A phenylalanine at the end of a helix, just before a glycine-asparagine-serine loop, is the landmark of the site examined here. The target is an addiction module antidote protein of the HigA family from unclassified Rhodospirillales, possibly a single domain of it. All structures and effects on binding are computed, and none is measured.

Target sequence: MTTALSSMHPGEFLREVVLPEAGVSKTQIAERLGLSRQSLHAILSERTPVTAKVALKLGRLFGNSPQFWLNLQAEYDVETLSQEMRKELKRIRPILPHAA

Starting antibody Fv: VH: QVQLVQSGGEVKKPGASVKVSCKASGYTFDDYRISWVRQAPGQGLEWMGWILPASGLTNYEQKFQGRVTMTTDTSTGTAYMELRSLTSDDTAVYYCARGIDIEFFFSAAGVFDVWGQGTTVTVSS VL: DIQLTQSPDSLAVSLGERATINCKSSQSLYFRYFNENLLAWYQQKPGQPPKLLIYWASTRHSGVPDRFSGSGSGTDFTLTISSLQAEDVAVYYCQQTRSRPFTFGGGTKVDIK

Binder residues are labelled HC (heavy chain) or LC (light chain) and numbered sequentially along each chain. Unlabelled residues belong to the target. Each mutant is compared with the template, the best design so far. The starting Fv is the first template and has no reliable pose.

The first mutant combines HC R33V and S55T with LC Y33H and N35F, at positions with no assignable contacts. It is a poorer predicted binder. Its pose is also uncertain, so contacts cannot explain the decline.

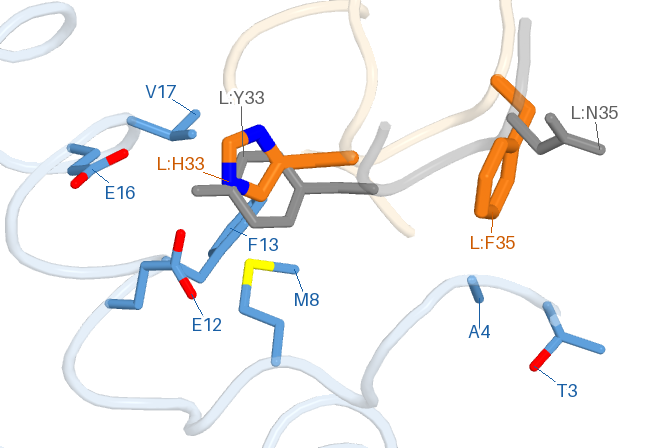
LC Y33H and N35F are shown near target Met8, Glu12, Phe13 and Val17, with old side chains gray, new ones orange and target residues blue. Each close-up shows one of several predicted models, with close polar atoms joined by dashes; the text counts only contacts that most of the models share.

HC Y32R, L52R and L57F come next, together with LC E36K, adding positive charge to loops whose partners are unknown. The modelled interaction gets weaker. No dependable pose emerges to suggest why, and the starting Fv remains the template.

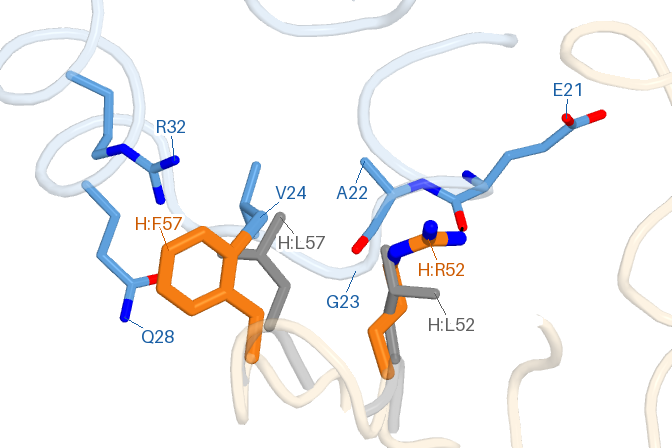
HC L57F and L52R are shown near target Glu21, Ala22 and Arg32, with the old binder laid onto the new pose.

LC F102Y adds a hydroxyl to a CDR-L3 ring with no defined partner. This mutant is a better predicted binder and becomes the template. LC Tyr102 packs against Glu21 and hydrogen-bonds to it. The hydroxyl probably helps settle the pose by giving the carboxylate a donor that phenylalanine lacks.

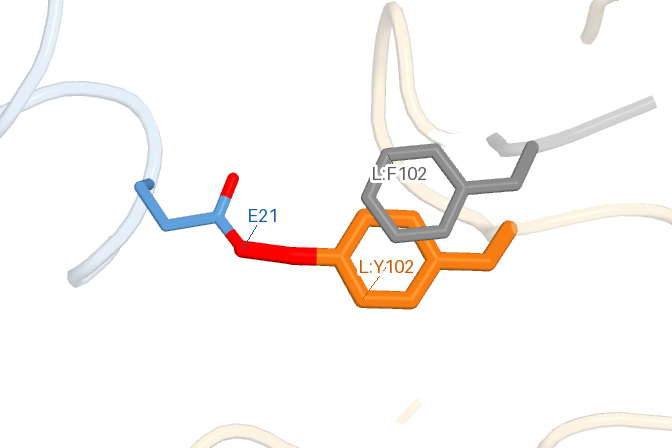
LC F102Y is shown beside target Glu21.

HC L52K, A54E and E103H are then combined with LC Y33I. In the template, HC Leu52 lies against Phe62 and Gly63, HC Ala54 grazes Arg60, and HC Glu103 contacts Phe68. LC Tyr33 covers Met8, Glu12, Phe13, Glu16 and Val17 and hydrogen-bonds to Glu12. The modelled interaction gets much weaker, and the pose becomes unreliable. Placing a charge against Phe62 and removing the donor to Glu12 are both plausible causes.

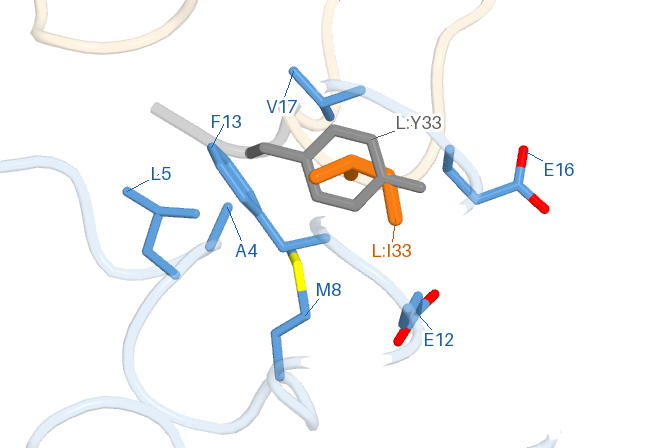
LC Y33I is shown among target Met8, Glu12, Phe13, Glu16 and Val17.

HC L52F alone enlarges the CDR-H2 residue lying on Phe62 and Gly63. Predicted binding is essentially unchanged, so the template stays. The ring keeps both contacts and adds Leu61, which HC Leu57 now also reaches. This hydrophobic patch appears to accept either leucine or phenylalanine.

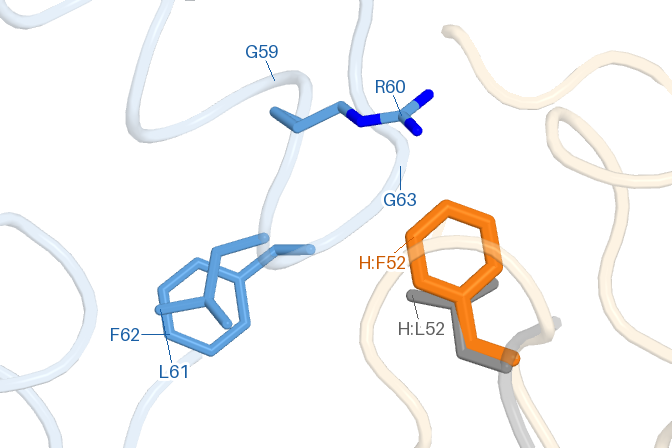
HC L52F is shown beside target Leu61, Phe62 and Gly63.

Another mutant carries HC R33Y, I102A and F106P with LC Y33H. Beforehand, HC Arg33 forms a salt bridge with Glu21, HC Ile102 has no stable partner, HC Phe106 rests on Val18, and LC Tyr33 spans the patch around Glu12. The modelled interaction gets stronger, and all four substitutions are carried forward.

HC Tyr33 gives up the salt bridge to pack against Phe62 and hydrogen-bond to its backbone. HC Pro106 meets Val17, while HC Ala102 still lacks a partner. LC His33 retains Met8, Phe13 and Val17 but not the bond to Glu12. LC Phe31 and LC Phe34 gain contacts with Phe13 and Phe68, respectively. Better hydrophobic packing may outweigh the lost polar bonds, although no substitution can be credited alone.

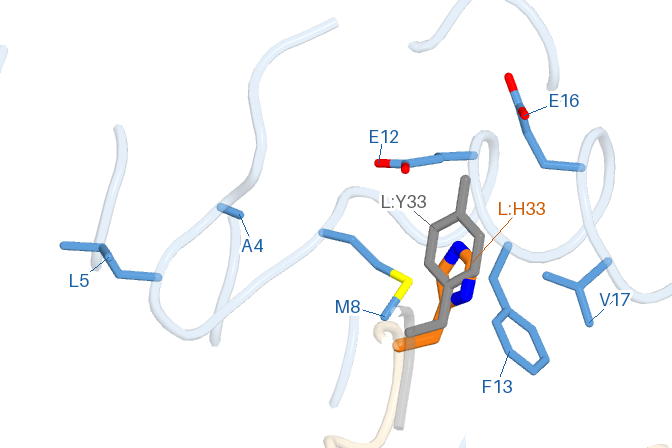
LC Y33H is shown among target Met8, Glu12, Phe13 and Val17.

HC W50Y shrinks the CDR-H2 ring that rests on Ala22. The result is a comparable predicted binder and is not retained. The tyrosine only brushes Glu21 and Ala22, and HC Leu57 shifts from Phe62 to Ala22. HC Asp30 gains a salt bridge with Arg60, while LC Arg100 loses its bond to the Pro20 backbone. These changes may offset one another.

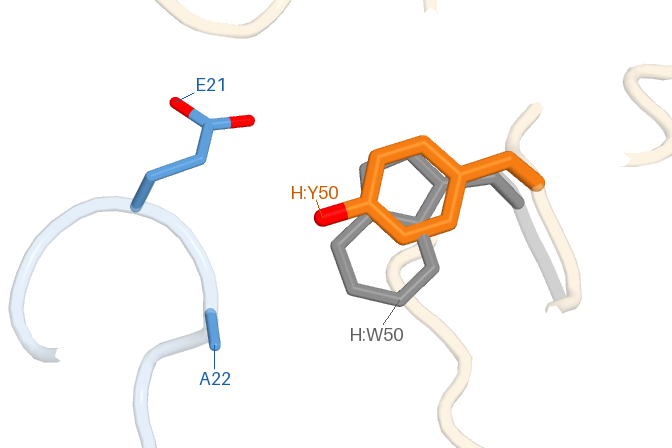
HC W50Y is shown next to target Glu21 and Ala22.

HC Y33N, L57D and F104M are tested with LC R32F. HC Tyr33 and HC Leu57 both contact Phe62, HC Phe104 grazes Asn64, and LC Arg32 forms a salt bridge with Glu12. This is a far poorer predicted binder, with no trustworthy pose. Surrounding Phe62 with small polar groups probably hurts, as may removing the charge that faces Glu12.

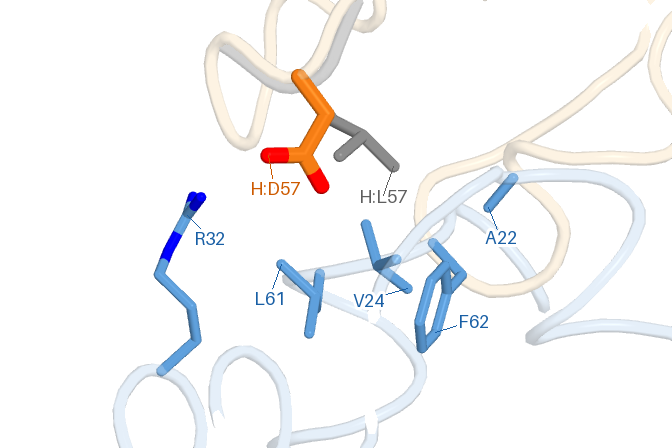
HC L57D is shown near target Ala22, Leu61 and Phe62, with the mutant laid onto the earlier design's pose.

HC L52F returns alongside HC A54G, LC F31H and LC E36L. Here HC Leu52 touches Phe62, HC Ala54 touches Arg60, LC Phe31 lies on Phe13 and Val17, and LC Glu36 has no steady contact. A better predicted binder results, and it becomes the template.

HC Phe52 spans Leu61, Phe62 and Gly63, while HC Gly54 hardly reaches Arg60. LC His31 keeps Val17, and LC Leu36 picks up Thr3. Elsewhere, HC Ala102 forms a backbone-to-backbone hydrogen bond with Asn64, HC Phe104 reaches Met1, and LC His33 bonds to Glu12. LC His33 loses Phe13, however, and LC Phe34 loses Phe68. Since HC L52F was neutral on an earlier template, the gain may come from the other substitutions or from the combination.

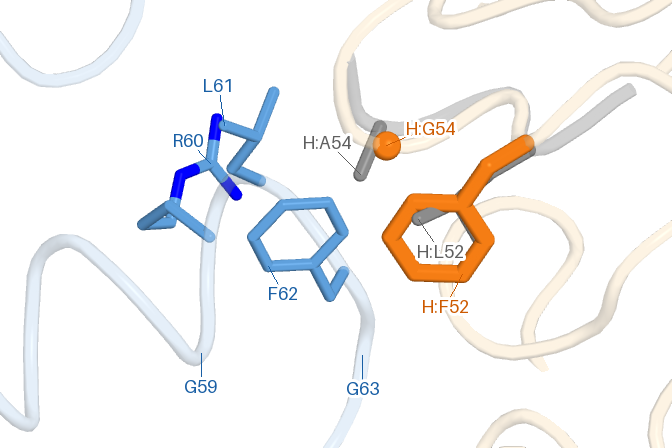
HC L52F and A54G are shown along target Arg60, Leu61, Phe62 and Gly63.

LC H33S shortens the CDR-L1 residue that contacts Met8 and Val17 and bonds to Glu12. The modelled interaction gets weaker. The serine touches Met8 and Phe13 but loses Val17 and the hydrogen bond, and the bond between HC Ala102 and Asn64 also disappears. Serine is probably too short to span this patch as histidine or tyrosine can.

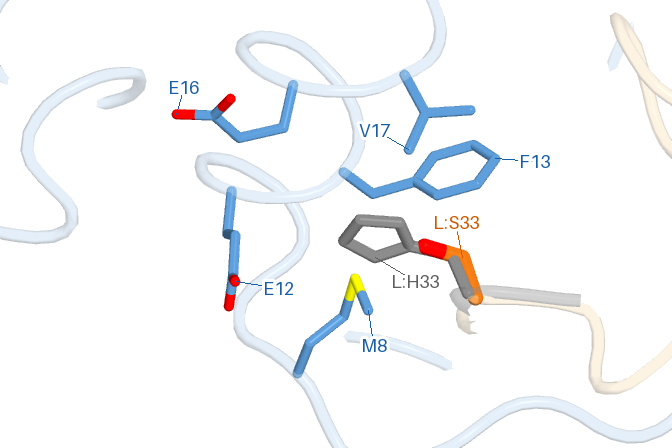
LC H33S is shown near target Met8, Glu12, Phe13 and Val17.

In the next mutant, HC F52N and A102I accompany LC H31F and Y102F. HC Phe52 covers Leu61 through Gly63, and HC Ala102 sits on Gly63 while bonding to Asn64. LC His31 touches Val17, and LC Tyr102 bonds to Glu21. Predicted binding weakens sharply, leaving no credible pose. Removing the hydroxyl undoes an earlier gain, and asparagine likely suits the hydrophobic patch poorly, but their effects cannot be separated.

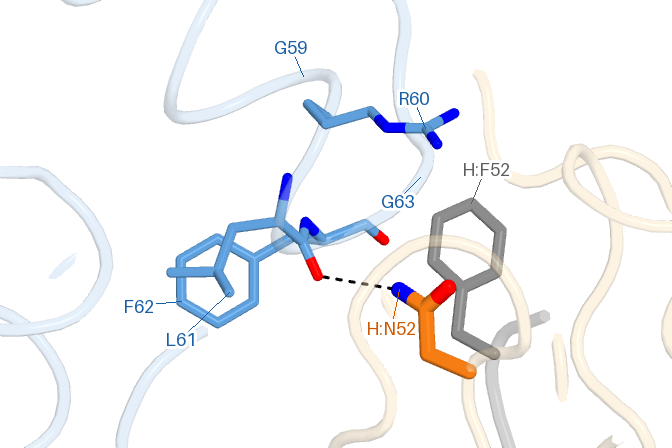
HC F52N is shown beside target Leu61, Phe62 and Gly63.

HC F52L, S55G, A102L and F104M all alter the heavy chain. HC Phe52 and HC Ala102 both contact Gly63, and HC Phe104 lies against Met1 and Phe68. HC Ser55 packs on Leu61, bonds to its backbone, and uses its own backbone to bond to Arg32. The mutant is a much poorer predicted binder, and its placement is uncertain. Earlier templates tolerated leucine at HC position 52, so the lost serine hydroxyl, crowding near Gly63 or the lost CDR-H3 ring seem likelier causes.

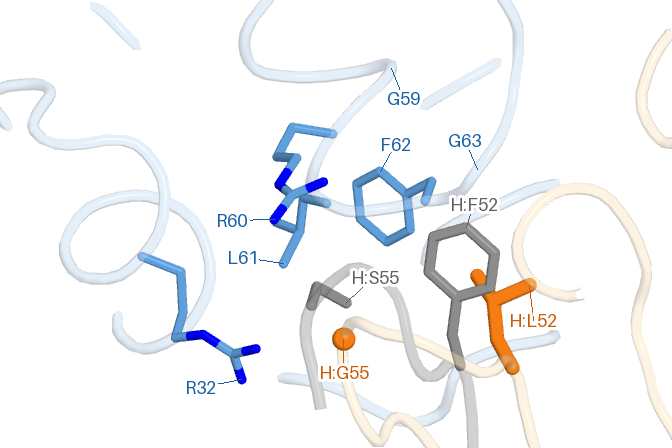
HC F52L and S55G are shown near target Arg32, Leu61, Phe62 and Gly63.

HC I100L reshapes a CDR-H3 side chain that has no lasting target contact. The modelled interaction is about as strong as before, and the template is kept. The leucine reaches Met1 and HC Phe104 reaches Thr2, while LC Arg100 loses its salt bridge with Glu21. Extra contacts with the probably flexible N-terminus may be worth little.

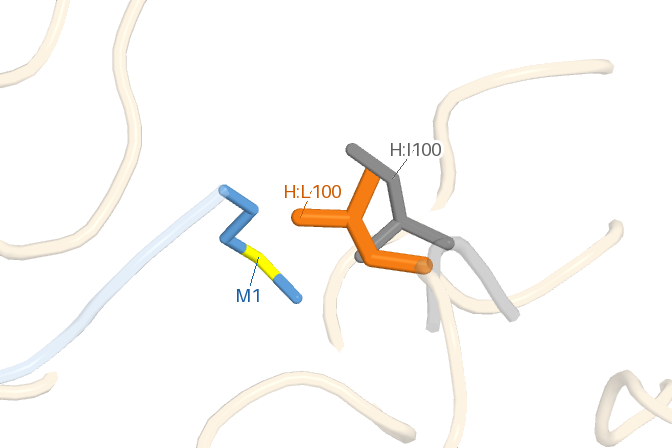
HC I100L is shown beside target Met1.

HC S55F, F104P and F105Y are joined by LC R32S. HC Ser55 engages Arg32 and Leu61, HC Phe104 contacts Met1 and Phe68, and LC Arg32 pairs with Glu12. HC Phe105 packs against Val18 and Phe62, with a backbone bond to Asn64. The modelled interaction gets far weaker, and no firm pose remains. A bulky ring may not fit the serine's place, proline may distort CDR-H3, and the Glu12 salt bridge can no longer form.

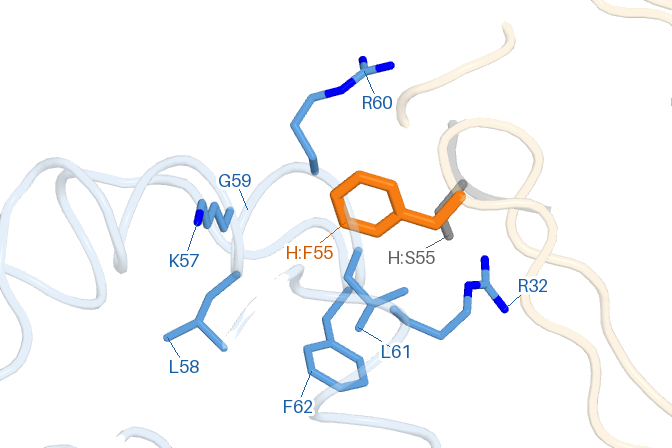
HC S55F is shown near target Arg32, Leu61 and Phe62, with the mutant laid onto the earlier design's pose.

HC G110T adds a side chain at a CDR-H3 position without a stable partner. It makes little difference to predicted binding and is not adopted. The threonine makes no steady contact either. LC His33 gains packing on Glu12, while the bond from HC Ala102 to Asn64 and the salt bridge from LC Arg100 to Glu21 both lapse, suggesting that neither is essential.

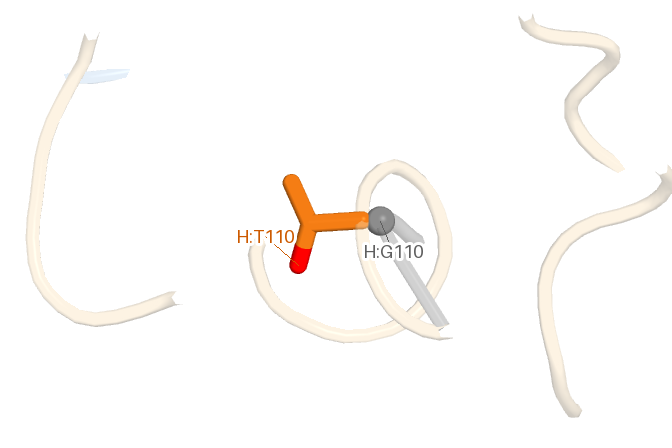
HC G110T is shown with no target residue close enough to be drawn.

HC G54L, L57I and F105Y are combined with LC S99L. HC Gly54 and LC Ser99 only skim Arg60 and Glu21, respectively. HC Leu57 contacts Phe62, and HC Phe105 contacts Val18, Phe62 and Asn64. This mutant is a far poorer predicted binder.

HC Leu54 now meets Arg60, HC Ile57 moves to Leu61, HC Tyr105 shifts to Glu21, and LC Leu99 finds no steady partner. HC Tyr33 loses its packing on Phe62, HC Ala102 loses Gly63, and HC Asn59 loses its bond to the Ala22 backbone. Three side chains thus leave Phe62, which probably explains much of the decline. The added hydroxyl may suit that hydrophobic site poorly, although HC F105Y is never tested alone.

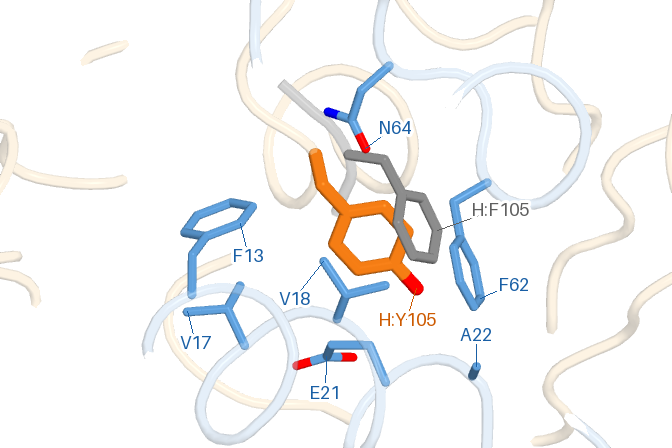
HC F105Y is shown among target Val18, Glu21, Phe62 and Asn64.

The best design overall carries HC R33Y, L52F, A54G, I102A and F106P with LC F31H, Y33H, E36L and F102Y. It is a far better predicted binder than the starting Fv, and its modelled interface is moderately confident.

Final sequence: VH: QVQLVQSGGEVKKPGASVKVSCKASGYTFDDYYISWVRQAPGQGLEWMGWIFPGSGLTNYEQKFQGRVTMTTDTSTGTAYMELRSLTSDDTAVYYCARGIDAEFFPSAAGVFDVWGQGTTVTVSS VL: DIQLTQSPDSLAVSLGERATINCKSSQSLYHRHFNLNLLAWYQQKPGQPPKLLIYWASTRHSGVPDRFSGSGSGTDFTLTISSLQAEDVAVYYCQQTRSRPYTFGGGTKVDIK

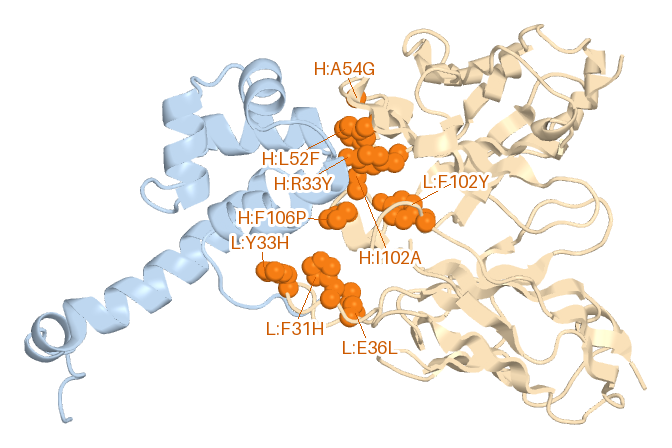
The final complex is shown with the target pale blue, the binder pale orange and side chains that differ from the start as orange spheres.

The predictions favor a hydrophobic, largely aromatic enclosure for Phe62, built from HC Tyr33, HC Leu57, HC Phe105 and phenylalanine or leucine at HC position 52. Next to it, they favor small residues, HC Ser55 and HC Ala102, that lie close to the target backbone. CDR-H3 supplies hydrogen bonds to Asn64 and Ser65, notably through HC Glu103, and HC Phe104 covers Phe68.

On the acidic side of the site, the predictions favor hydrogen-bond donors and positive charge. LC Tyr102 and LC Arg100 engage Glu21, while LC Arg32 and LC His33 engage Glu12, with LC Phe34 and HC Pro106 packing on nearby Val17. The best-supported preferences, each isolated by a single substitution, are tyrosine over phenylalanine at LC position 102 and histidine over serine at LC position 33. Combined mutants suggest, less firmly, avoiding charged or small polar side chains against Phe62, added bulk at HC positions 54, 55 and 102, replacement of either CDR-H3 phenylalanine, and loss of the positive charge facing Glu12.